A nanobody against a cyclic nucleotide-binding domain

The target is a cyclic nucleotide-binding domain-containing protein from the FCB group of bacteria, possibly just one domain of it.

Target sequence: MFQRLLPRRSLEILKICRPRSFSDREVLFEFGHKSTEMHILLSGALGVNATDGTRIAELFPITSVGEMGVIAGEPRTATVVAHNRASVFDLSKIKLEVLLKKYPDIGFLIYRNVIGLLSERLNNTN

The site spans a helical stretch from Phe2 to Lys15, strand residues Arg18, Pro19, Leu42, Ser87 and Phe89, and loop residues Pro61 and Ile62.

Starting nanobody: QVQLQESGGGLVQAGGSLRLSCAASGSISSDAIVGWYRQAPGKQREFVAISYRGESLYAGSVKGRFTISRDNAKNTVYLQMNSLEPEDTAVYYCNVIQSHSAYWGQGTQVTVSA

Folding the sequences together gives this model.
């Protein structure tokens, strides 16, 4: 994720992040709720559940989650739950929007990452 | 797996200085993101300083007073804290982010008396 950015840009993202921990089975966010922040998973694992409780994905460090709703301005499209103790960096939508106005190149790379993730998921769900 | 151990905390009078160390049990990549965070009683853990590929950033409240550095030969990250204020009182945590893993230390207490 950070390897495609100049070092200064990576630090600008991290500067506005807040560290948080989640206990095993703790919910990060629920389907249909407002997207007010995204997360960067640092340790542990996250489960992504459909509305019927079906596990549709498992996420491992280091990766982002919840970026689609934050960037697109849409409600959460899944429920995300911590497996074991998970450590994340939280990145608020408001702070991210301010950062993206100052550094539009960060926005371009985030969008490219999102498009790549969606393409990978479509190819892997045969 | 890397374990991080902070040291160098303690009690100091306002205006004083401390140097925190964060020793790693394993190799820290030269490409790792290294950082310091702090948590005062009843508050959330907050950003203090981070460094990545020769660049460093600081929280506004510590800019000009604190300096993050690292010694790759010793697998150690430092935080030099000068002109300490009572508001700097907190547990200080070291953080290292590498390709596939992130690590936190257990913290070292810094107490700044008036």

Numbering is sequential, not by an antibody scheme. All structures and outcomes here are computed, and none is measured. Each candidate mutates the parent sequence, the best nanobody so far, and is compared with it.

1. What does A102F do? In CDR3, Ala102 rests against the target's Leu42. The candidate scores below the parent sequence and cannot be placed reliably. The ring may be too bulky here.

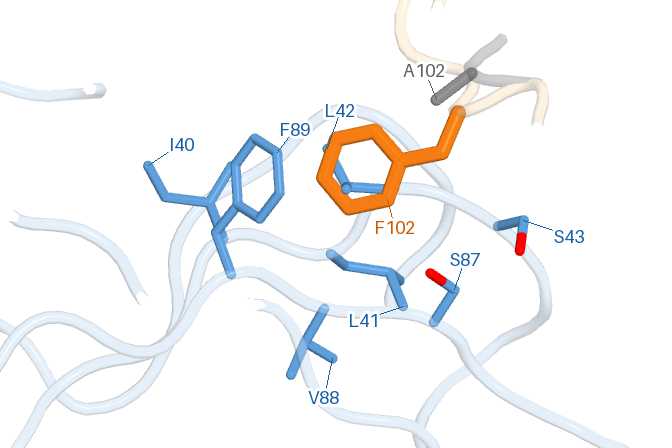
A102F laid onto the parent's pose near target Leu42, Ser87 and Phe89, with the old side chain gray, the new one orange and target residues blue. Dashes in these pictures mark polar contacts in a single prediction; the text goes by what most predictions agree on, which may be fewer bonds.

2. How does S51F+S99T fare? Ser51 in CDR2 grazes the target's Leu11, and Ser99 in CDR3 grazes its Gln3 and Ile62. The pair outperforms in silico and becomes the parent sequence. Phe51 remains marginal, while Thr99 hydrogen-bonds to Gln3. That bond may help, but neither mutation is tested alone.

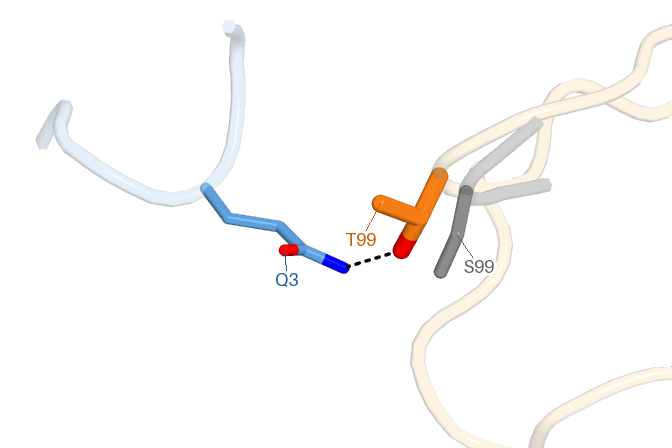
S99T beside target Gln3.

3. What comes of N95M+A102Y? In CDR3, Asn95 brushes the target's Phe89 and Ala102 meets its Leu42. The candidate is far inferior by the score, with no dependable pose. Another ring at 102 may crowd the interface, though Met95 could also contribute.

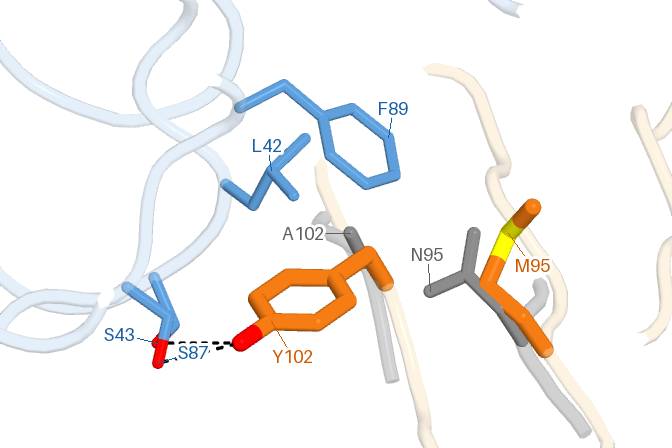
N95M+A102Y near target Leu42, Ser87 and Phe89.

4. Does S101D matter? Ser101 in CDR3 lightly touches the target's Leu42 and Ile62. The score is essentially unchanged, and the parent sequence stays. Aspartate keeps both faint contacts, so its charge probably remains in solvent.

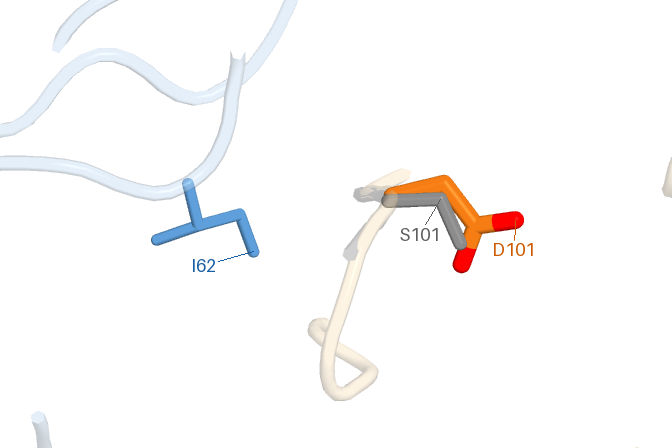
S101D beside target Ile62.

5. What follows from I33Q+Y52L? Ile33 in CDR1 lies against the target's Phe2 and Leu14, and Tyr52 in CDR2 covers its Pro7, Ser10 and Leu11. The pair is predicted to weaken binding greatly, and its placement is uncertain. A polar amide on a greasy patch, the loss of a broad ring, or both could be responsible.

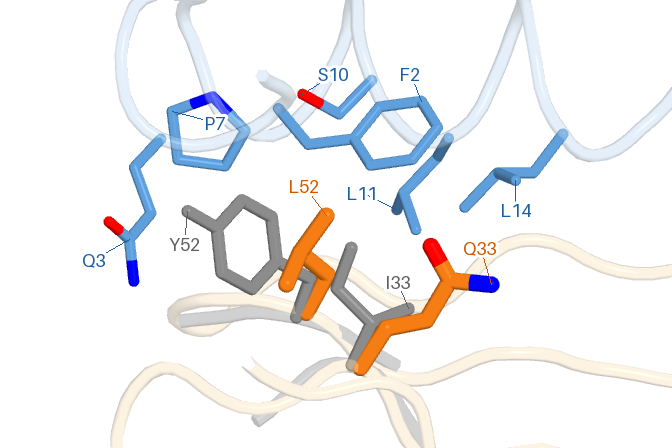
I33Q+Y52L laid onto the parent's pose near target Phe2, Pro7, Ser10, Leu11 and Leu14.

6. How does S56T+A102P compare? The backbone of Ser56 in CDR2 hydrogen-bonds to the target's Arg8, while Ala102 contacts its Leu42. This candidate scores far below the parent sequence and yields no trustworthy pose. Both replacements restrict the backbone, so either might distort its loop.

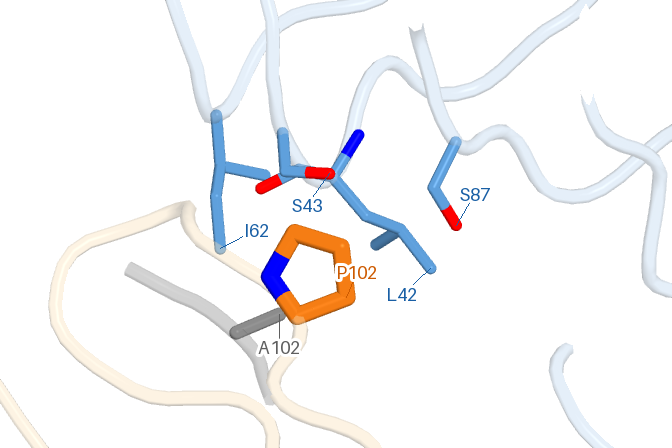
A102P laid onto the parent's pose near target Leu42, Ile62 and Ser87.

7. What about S101Q? Ser101 skims the target's Leu42 and Ile62. The mutant underperforms in silico. Glutamine retains those light contacts and adds one with the target's Ser43, which does not explain the drop.

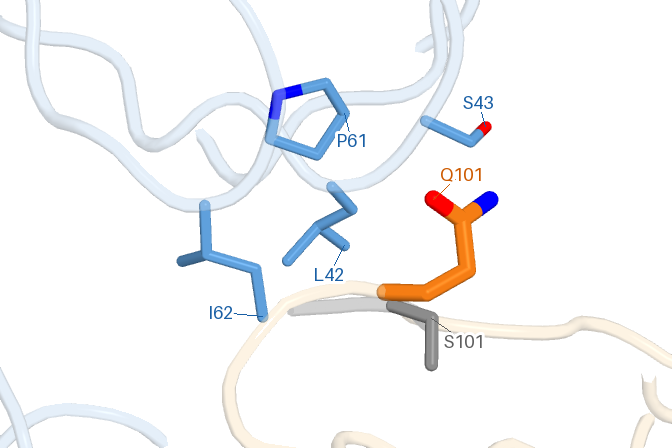
S101Q near target Leu42, Ser43, Pro61 and Ile62.

8. Where does I33V+N95F land? Ile33 contacts the target's Phe2 and Leu14, and Asn95 only just reaches its Phe89. By the score it is much inferior, and its position is unresolved. Valine may cover too little, or phenylalanine may take too much room.

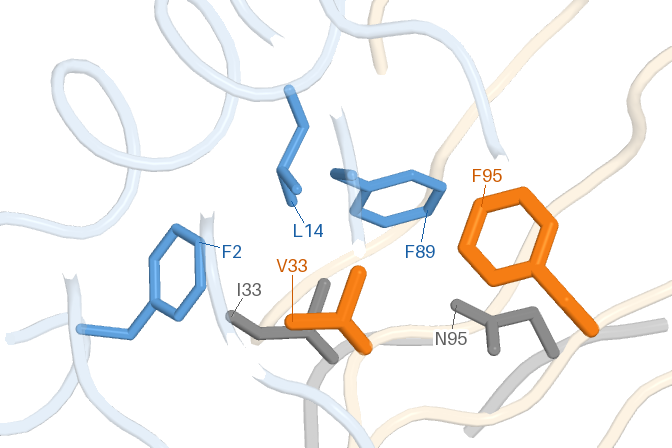
I33V+N95F near target Phe2, Leu14 and Phe89.

9. What is the effect of S56G+I97L? Ser56 bonds through its backbone to the target's Arg8, and Ile97 in CDR3 leans on its Phe89. Predicted binding weakens sharply, with no reliable pose. Glycine could loosen CDR2, and leucine could fit differently against the ring.

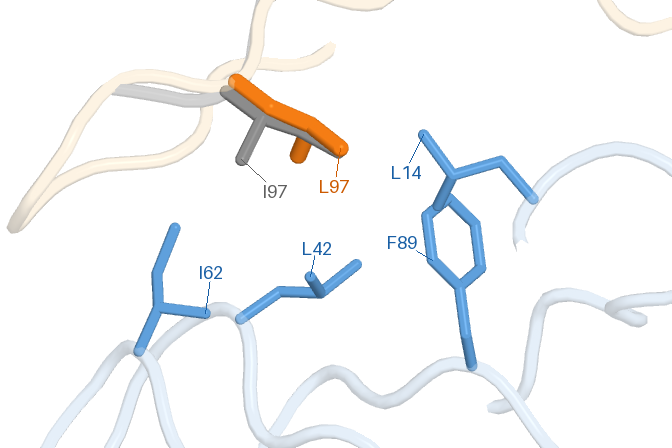
I97L near target Leu14, Leu42, Ile62 and Phe89.

10. How does R53E+T99N perform? Arg53 in CDR2 sits against the target's Pro7, and Thr99 hydrogen-bonds to its Gln3. The pair heavily underperforms in silico and cannot be positioned with confidence. The charge reversal or a disturbed Gln3 bond might be the cause.

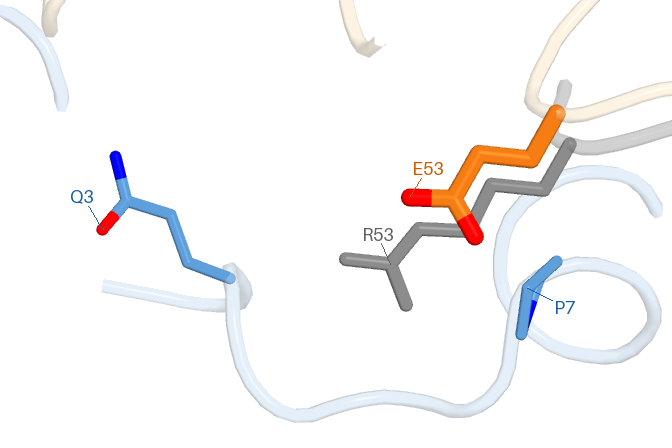
R53E near target Gln3 and Pro7.

11. What happens with T99R? Thr99 supplies the hydrogen bond to the target's Gln3. Arginine scores below it. The bond disappears, leaving glancing contacts with Gln3 and Ile62, which suggests that threonine's short reach suits this partner.

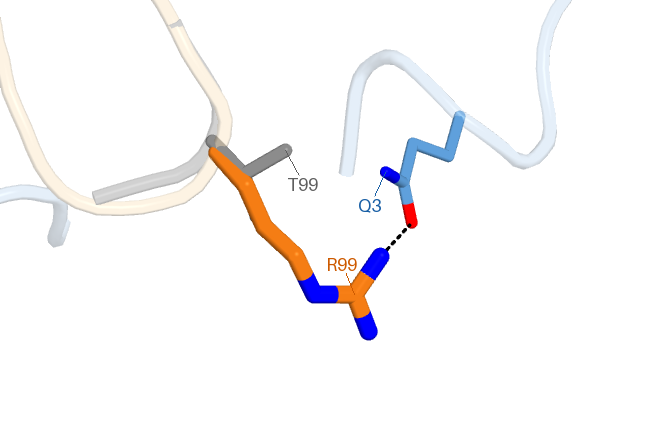
T99R beside target Gln3.

12. What does I33A change? Ile33 nestles against the target's Phe2 and Leu14. The mutation is predicted to weaken binding. Alanine loses Phe2 and scarcely reaches Leu14, so this patch appears to need a larger hydrophobic side chain.

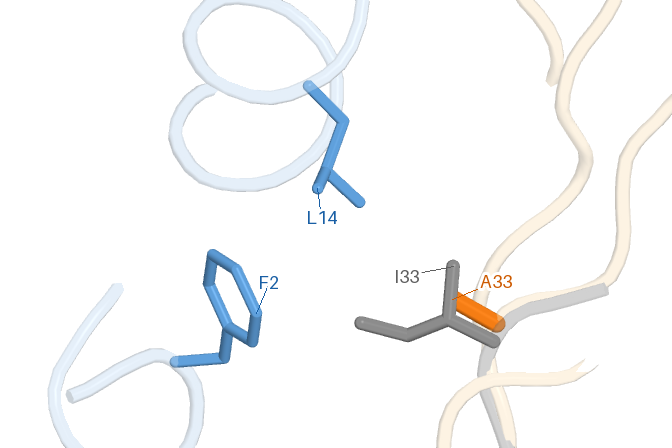
I33A near target Phe2 and Leu14.

13. How does I97L fare alone? Ile97 rests on the target's Phe89. The candidate is inferior by the score, though less so than with S56G. Leucine leaves Phe89 for the target's Phe2, Leu14 and Ile62, and these new partners apparently do not compensate.

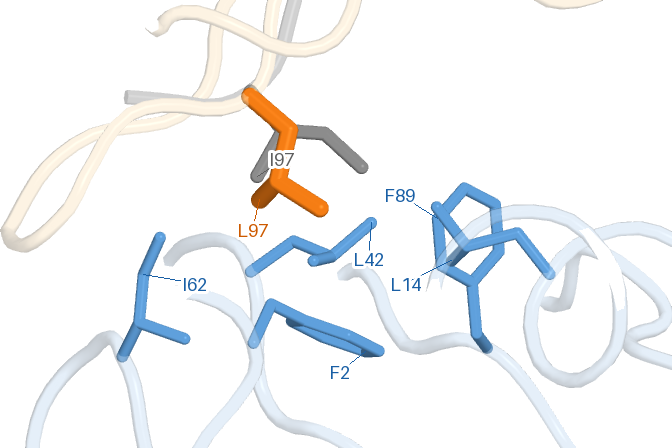
I97L among target Phe2, Leu14, Leu42, Ile62 and Phe89.

14. What results from L57I? Leu57 in CDR2 lies along the target's Leu11, Glu12 and Lys15. The mutant scores above the parent sequence and replaces it. Isoleucine keeps Leu11 and Lys15 but loses Glu12. Its branching may suit the local backbone, though the contacts alone do not explain the gain.

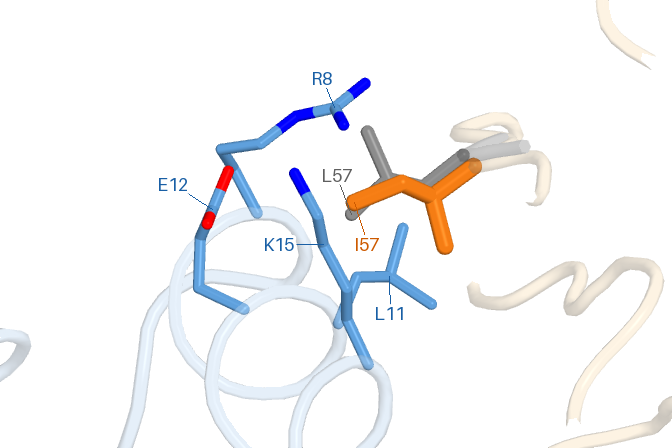
L57I near target Arg8, Leu11, Glu12 and Lys15.

15. Does R53Y make a difference? Arg53 contacts the target's Pro7. In silico, the candidate underperforms. Tyrosine still meets Pro7, but the nanobody's Thr99 loses its hydrogen bond to the target's Gln3, so the cost may be indirect.

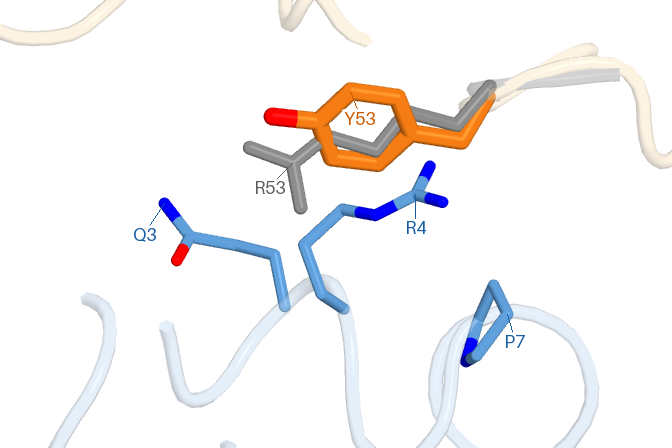
R53Y near target Gln3, Arg4 and Pro7, with the parent laid onto the new pose.

16. What does H100N bring? His100 in CDR3 brushes the target's Pro61 and Ile62. The candidate scores about level with the parent sequence, which is retained. Asparagine makes the same slight contacts, as might be expected at the interface's edge.

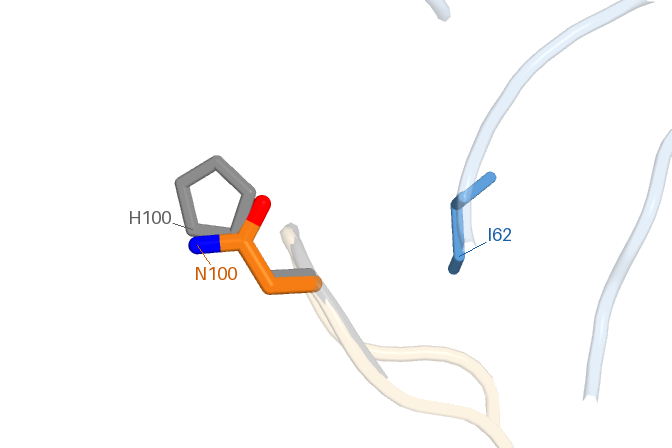
H100N beside target Ile62.

17. How does I50A turn out? Ile50 in CDR2 presses against the target's Leu11 and Leu14. The mutation is predicted to strengthen binding and is kept. Alanine merely grazes Leu11, but the nanobody's Phe47 and Ile97 now reach Leu14, and its Ile57 gains Glu12. Removing bulk probably lets these neighbors settle against the helix.

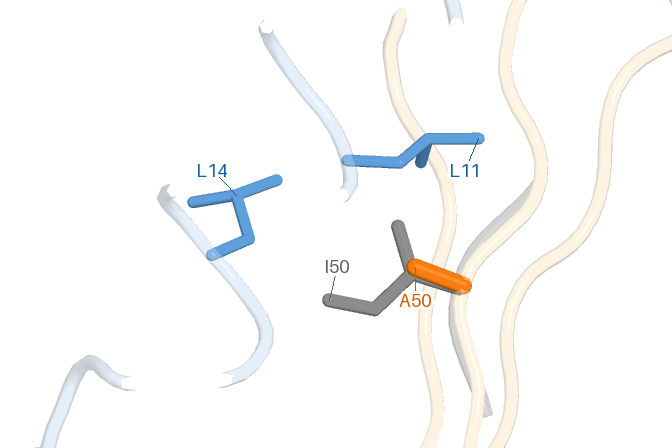
I50A near target Leu11 and Leu14.

The best design carries I50A+S51F+L57I+S99T. It scores far above the starting nanobody, and its modelled interface is confident.

Final nanobody: QVQLQESGGGLVQAGGSLRLSCAASGSISSDAIVGWYRQAPGKQREFVAAFYRGESIYAGSVKGRFTISRDNAKNTVYLQMNSLEPEDTAVYYCNVIQTHSAYWGQGTQVTVSA

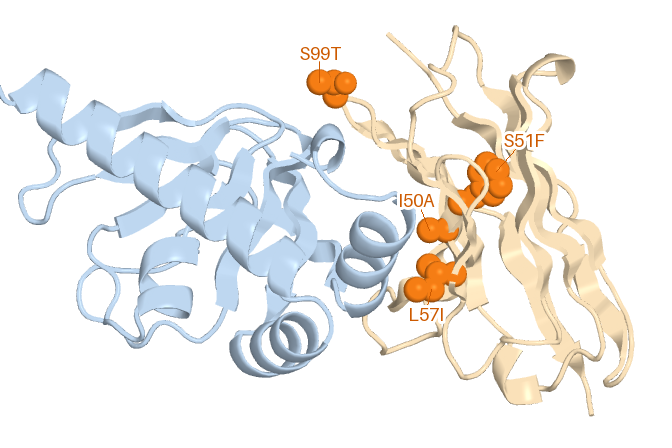
The final complex, with the target pale blue, the nanobody pale orange and the changed side chains as orange spheres.

The predictions favor a close hydrophobic fit along the target's helical stretch. Nanobody Ile33 covers Phe2 and Leu14, Tyr52 spans Pro7, Ser10 and Leu11, and Ile57 follows Leu11, Glu12 and Lys15. A small residue at 50 seems to leave room for Phe47 and Ile97 to meet Leu14. On the strands, Ile97 contacts Phe89 and Ala102 contacts Leu42. The framework residues Tyr37 and Trp104, never mutated, lay their rings against the target's Pro19 and Phe89.

Polar contacts complete the modelled interface. Nanobody Thr99 hydrogen-bonds to Gln3, Gln44 to Arg18 and Trp104 to Ser87, while the target's Arg8 receives a salt bridge from Glu55 and a backbone bond from Ser56. Of these positions, only 99 is probed alone, and there threonine is preferred to arginine.

The predictions argue against alanine at 33, tyrosine at 53, leucine at 97, glutamine at 101 and a ring at 102. Larger residues at 95 and changes at 52 or 56 are suspect, but are seen only in pairs. Asparagine at 100 and aspartate at 101 appear to be tolerated.